A glutamine on a helix of the target, a bacterial metalloregulator of the ArsR/SmtB transcription factor family, lies at the centre of the site that this nanobody (VHH) covers.

Target sequence: MVNYLAGLDAVFLALADPTRRGMIERLSRGPATVGELGRPFAMTKPAITKHVRTLEQVGLVRRERIGRIHRCTLAPEAMRDAEEWIERHRRFWKSSLDRLTRHVESGDKLTLALTEERDE

Starting nanobody: QVQLVESGGGSVQAGGSLRLSCAASGQIDDNYNLGWFRQAPGKEREGVAALLTALDAAYYADSVKGRFTVSLDNAKNTVYLQMNSLKPEDTALYYCAAADVRRGGYPTEESFQYWGQGTQVTVSA

All structures and outcomes here are predictions, and none has been checked by experiment. Residues are numbered sequentially along each chain, not by an antibody scheme.

That glutamine is target Q57. At the start it meets the binder's N33 in CDR1, L52 through L55 in CDR2, and V101 in CDR3. Binder L55 and Y59 cover a largely nonpolar patch that includes target L5, A6, A10 and L13. Binder D30 and N31 engage target R53, while binder R102 pairs its backbone with that of target R63.

What does A57Q/Y106R do to the starting design? It improves predicted binding, and the mutant becomes the best design so far. In CDR2, binder A57 only grazes target L13, whereas the longer glutamine rests against it. In CDR3, Y106 lies against target Y4, G7 and A78. The arginine keeps Y4, contacts E77, hydrogen-bonds to its backbone and forms a salt bridge with D81. A positive charge plausibly suits this acidic stretch, though neither substitution is tested alone. Elsewhere, binder D30 loses its salt bridge to target R53.

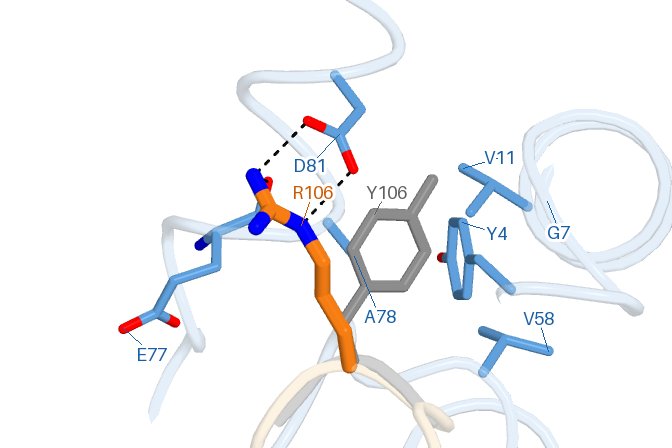
Y106R near target Y4, E77, A78 and D81, with the old side chain gray, the new one orange and target residues blue. The close-ups each come from a single predicted structure, whose polar contacts are dashed; the text follows the consensus of the predictions, so the two can differ.

How does L55N fare in CDR2? Predicted binding is essentially unchanged, so leucine stays. Asparagine gives up the packing against target A10, L13 and T54 but still hydrogen-bonds to target Q57. Other hydrogen bonds to that glutamine disappear, while CDR3 gains contacts with target V58 and A78, which may compensate.

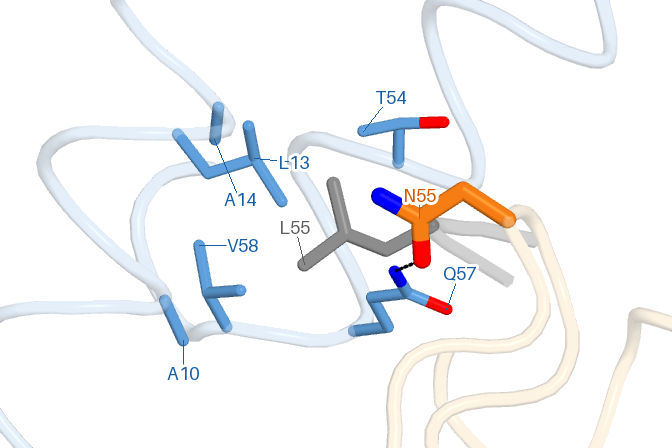
L55N beside target A10, L13, T54 and Q57.

What follows from V101E/R102Y in CDR3? The mutant ranks far lower and is dropped. V101 ordinarily rests on target E56 and Q57, and R102 runs alongside target R63. The mutant cannot be placed reliably on the target, so its contacts are unknown. Repulsion between the new glutamate and target E56 is one possible cause.

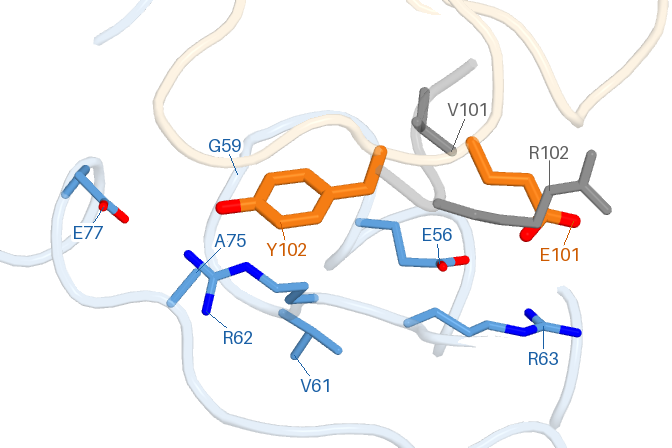
V101E/R102Y with target E56, V61, R62 and R63.

Does G35N in CDR1 make a difference? The modelled interaction gets stronger, and N35 is carried forward with A57Q/Y106R. Neither glycine nor asparagine makes lasting contact with the target, and binder N33 loses a hydrogen bond to target Q57. The contacts do not explain the gain, which might arise within the nanobody itself.

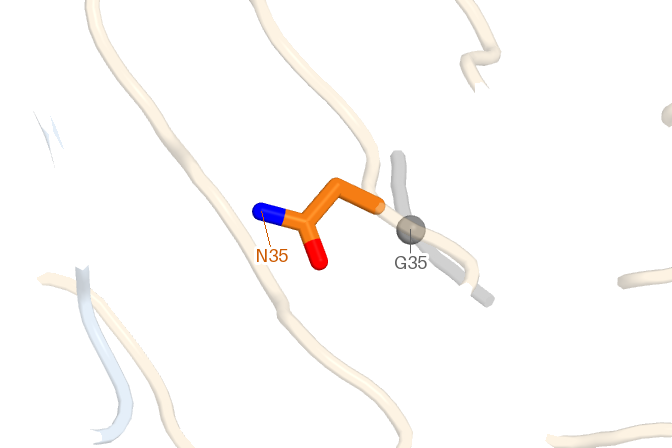
G35N, with no target residue near enough to be drawn.

What happens with T108Q in CDR3? It ranks about level with the best design so far and is not kept. Threonine leans on target Y4, whereas glutamine only brushes M1 and N3. A backbone hydrogen bond to target Q57 also passes from binder L55 to D30. The threonine's packing therefore seems dispensable.

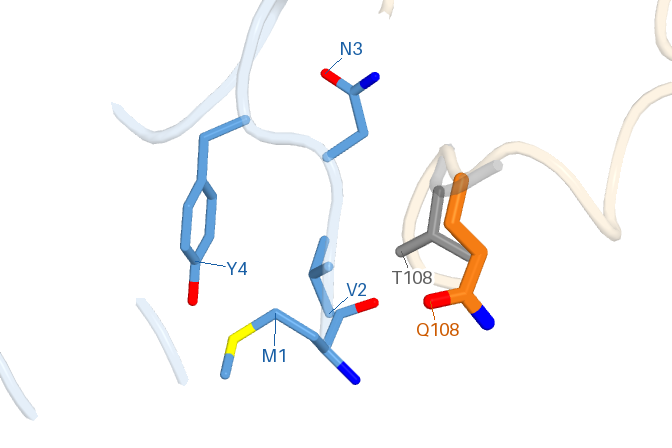
T108Q near target M1, V2, N3 and Y4.

How does R102Y/G104E compare? This CDR3 mutant underperforms in silico and is set aside. Tyrosine still touches and hydrogen-bonds to target R63, but the pairing between backbones is gone. G104 skims target V61 and R62, and glutamate skims only R62. Either the lost pairing or the loss of a flexible glycine could be responsible.

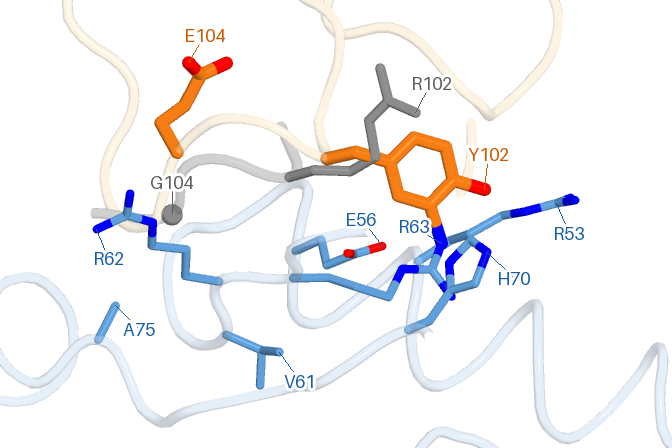
R102Y/G104E beside target V61, R62 and R63.

What is the effect of N33Y in CDR1? The mutant is predicted to bind far more weakly, so N33 remains. Asparagine fits against target Q57 and hydrogen-bonds to its backbone. Tyrosine still touches that glutamine and reaches target Y4, but bonds to the backbone of E56 instead. The ring is probably too bulky to preserve the close fit at the centre of the site.

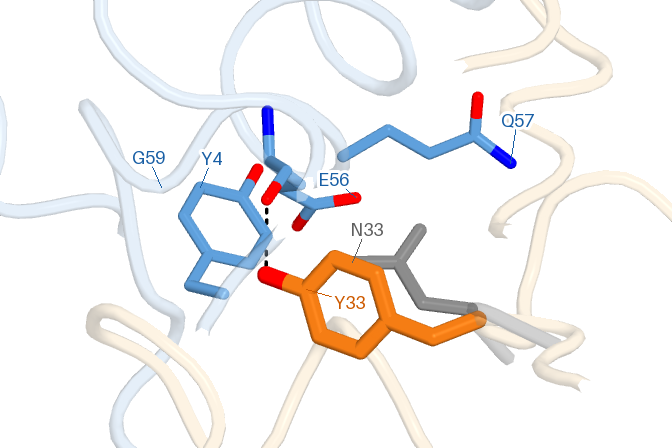
N33Y among target Y4, E56, Q57 and G59.

Where does Y59V/G104I rank? It ranks far lower and is discarded. Beforehand, Y59 in CDR2 covers target L5, A6 and A10, while G104 in CDR3 lies at the edge of V61 and R62. No dependable arrangement of the mutant complex emerges. Valine may be too short for the patch, or isoleucine may restrict the loop, but the effects cannot be separated.

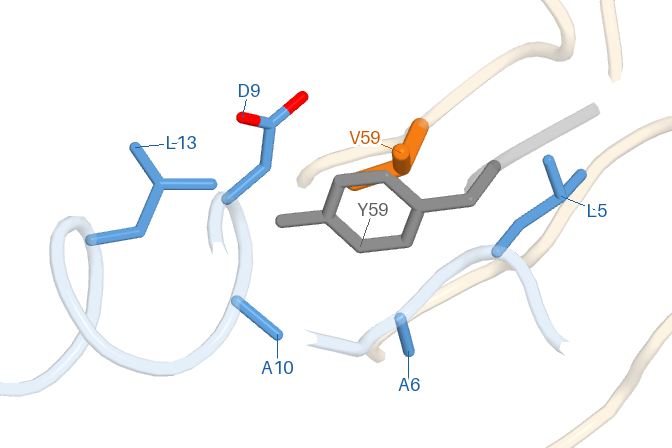
Y59V with target L5, A6, D9, A10 and L13.

What comes of Y32L/T53R? Predicted binding is reduced, and neither substitution is kept. Position 32 in CDR1 hardly reaches target Q57 with either side chain. In CDR2, arginine retains the backbone hydrogen bond to that glutamine but loses the additional bond made by threonine. That loss may matter, even though binder D30 regains its salt bridge with target R53.

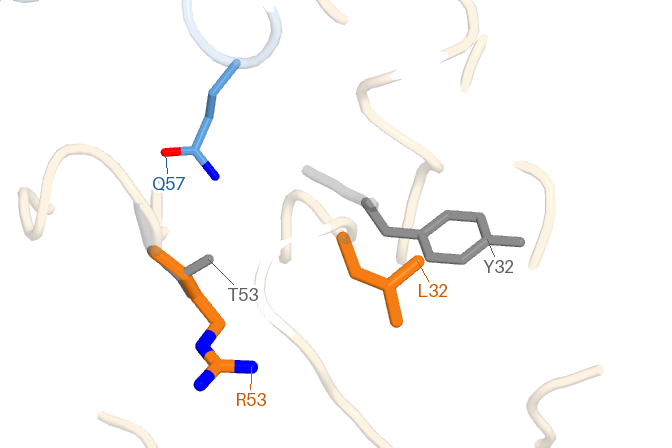
Y32L/T53R next to target Q57.

And L55D in CDR2? The modelled interaction gets much weaker, so leucine stays. Aspartate keeps the contact with target T54 but loses A10, L13 and the backbone hydrogen bond to target Q57. Binder R102 also comes close to the like-charged target R63. Since the similarly sized, neutral asparagine is tolerated at position 55, the likely problem is a negative charge against a nonpolar patch.

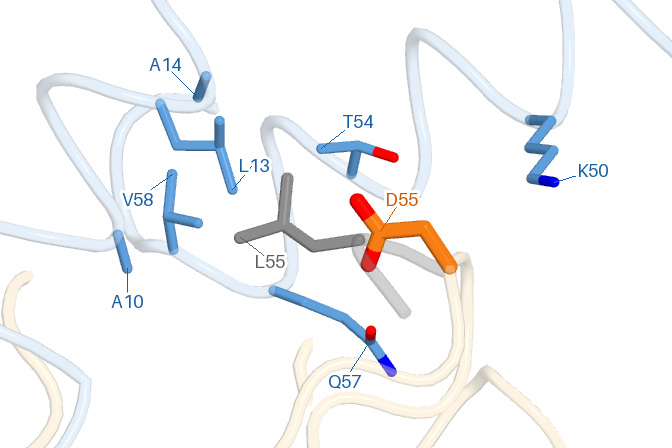
L55D beside target A10, L13, T54 and Q57.

How does the interface respond to Y59G/V101T? Predicted binding is sharply reduced, and the mutant is dropped. In CDR3, threonine preserves valine's contacts with target E56 and Q57. In CDR2, glycine scarcely reaches the target L5 and A6 that tyrosine covers, and loses A10. Binder N31 and A54 also let go of target R53. The missing ring is the likelier cause, although it is never removed alone.

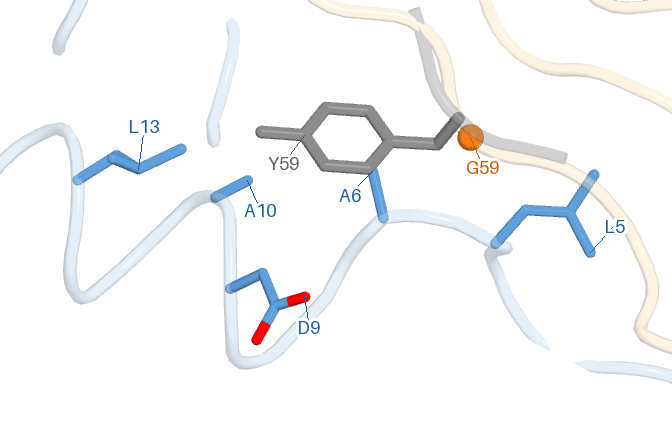
Y59G facing target L5, A6 and A10.

What does G104E do by itself? It ranks lower, and glycine is retained. A glancing contact with target V61 and R62 gives way to one with R63, and no salt bridge forms despite the nearby arginines. This substitution could thus account for the earlier R102Y/G104E result, perhaps because CDR3 needs glycine's backbone freedom here.

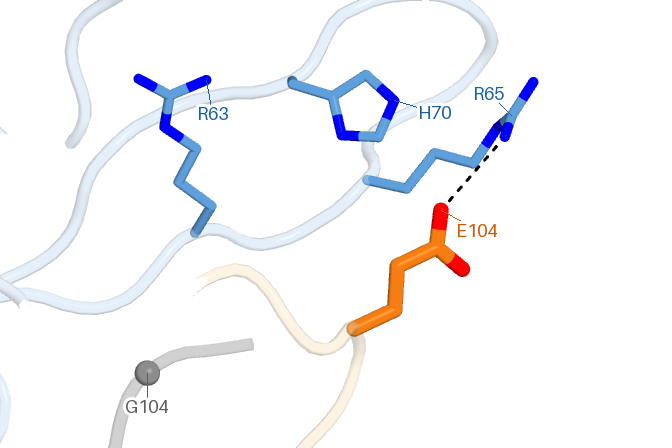
G104E near target R63, R65 and H70, with the old binder laid onto the new pose.

How does N31D/G104Y perform? It underperforms the best design so far in silico and is not adopted. In CDR1, aspartate turns a hydrogen bond with target R53 into a salt bridge. In CDR3, tyrosine only grazes target V61 and R62, as glycine does. The charge pairing looks favorable, so replacing the glycine is again the more plausible cost.

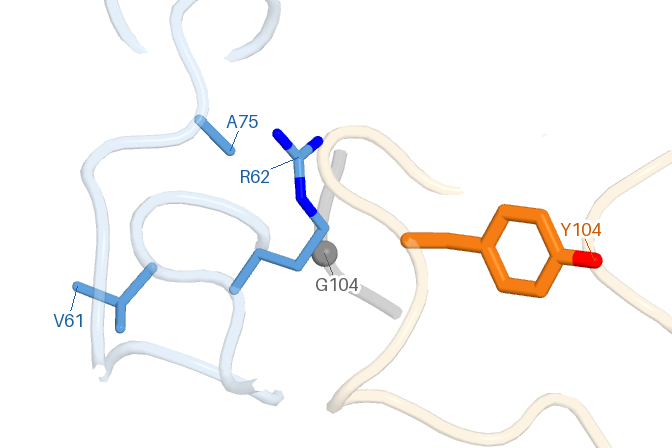
G104Y near target V61, R62 and A75.

What about A54I/T108Y? The mutant is predicted to bind more weakly and is set aside. In CDR2, isoleucine keeps alanine's packing against target R53 and Q57 but loses a backbone hydrogen bond to T54, and binder D30 no longer rests on target R53. In CDR3, tyrosine keeps the contact with target Y4 and adds a hydrogen bond to D81. Crowding at binder position 54 may outweigh that addition, though either substitution could be at fault.

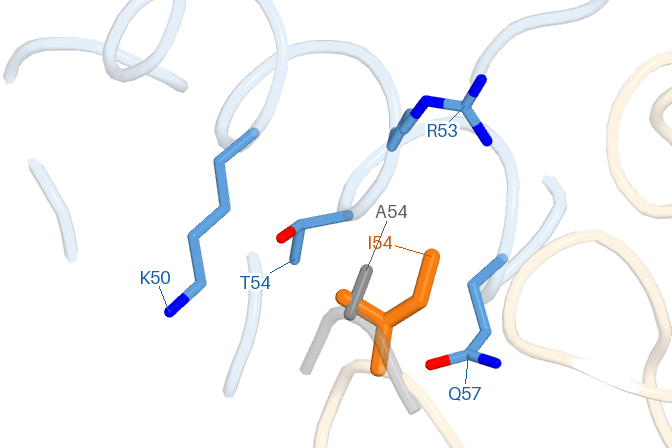
A54I beside target K50, R53, T54 and Q57.

What results from N31D/A99K? The mutant ranks higher, and both substitutions are kept. D31 again replaces a hydrogen bond to target R53 with a salt bridge, and binder D30 gains one with target K50, although CDR2 sheds some contacts. Position 99 in CDR3 has no stable target contact as alanine or lysine. Better charge matching in CDR1 may explain the gain, but lysine could also help indirectly, and neither substitution is isolated.

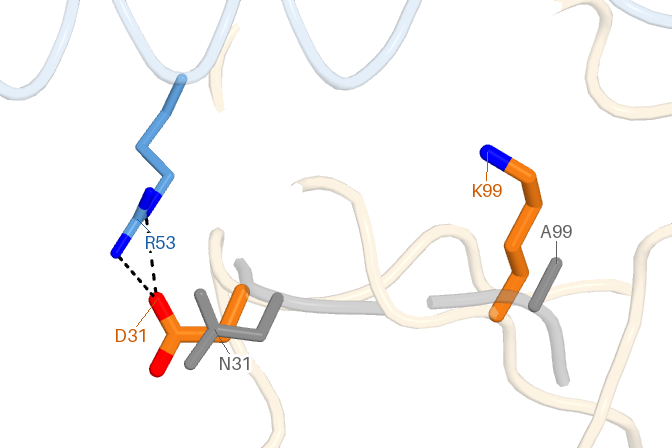
N31D/A99K with target R53.

The best design overall is N31D/G35N/A57Q/A99K/Y106R. It ranks far higher than the start, and its interface is predicted with confidence.

Final nanobody: QVQLVESGGGSVQAGGSLRLSCAASGQIDDDYNLNWFRQAPGKEREGVAALLTALDQAYYADSVKGRFTVSLDNAKNTVYLQMNSLKPEDTALYYCAAKDVRRGGRPTEESFQYWGQGTQVTVSA

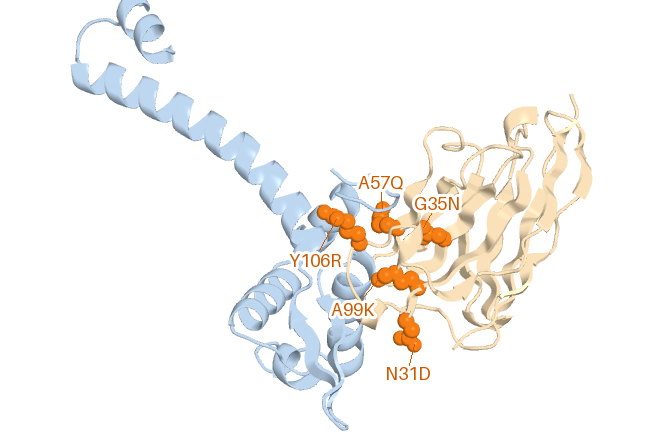
The whole final complex, with the target pale blue, the binder pale orange and the substituted side chains as orange spheres.

For this target, the predictions favor a binder that surrounds target Q57 with compact residues: hydrogen-bonding N33 and T53, small A54, and nonpolar L52 and V101. They favor an aromatic ring at binder position 59 and an uncharged side chain at 55 over the nonpolar patch, with the binder's own Q57 reaching target L13.

Around that core, the higher-ranking designs match charges, setting binder D30 and D31 against target K50 and R53, and binder R106 against target D81. They keep R102's backbone pairing and the glycine at 104. They also carry N35 and K99, whose roles the contacts leave unexplained. The predictions argue against a negative charge at binder position 55, a large ring at 33 and replacing G104, and, on the evidence of paired substitutions only, against shrinking Y59, enlarging T53 or A54, or placing an acid at 101.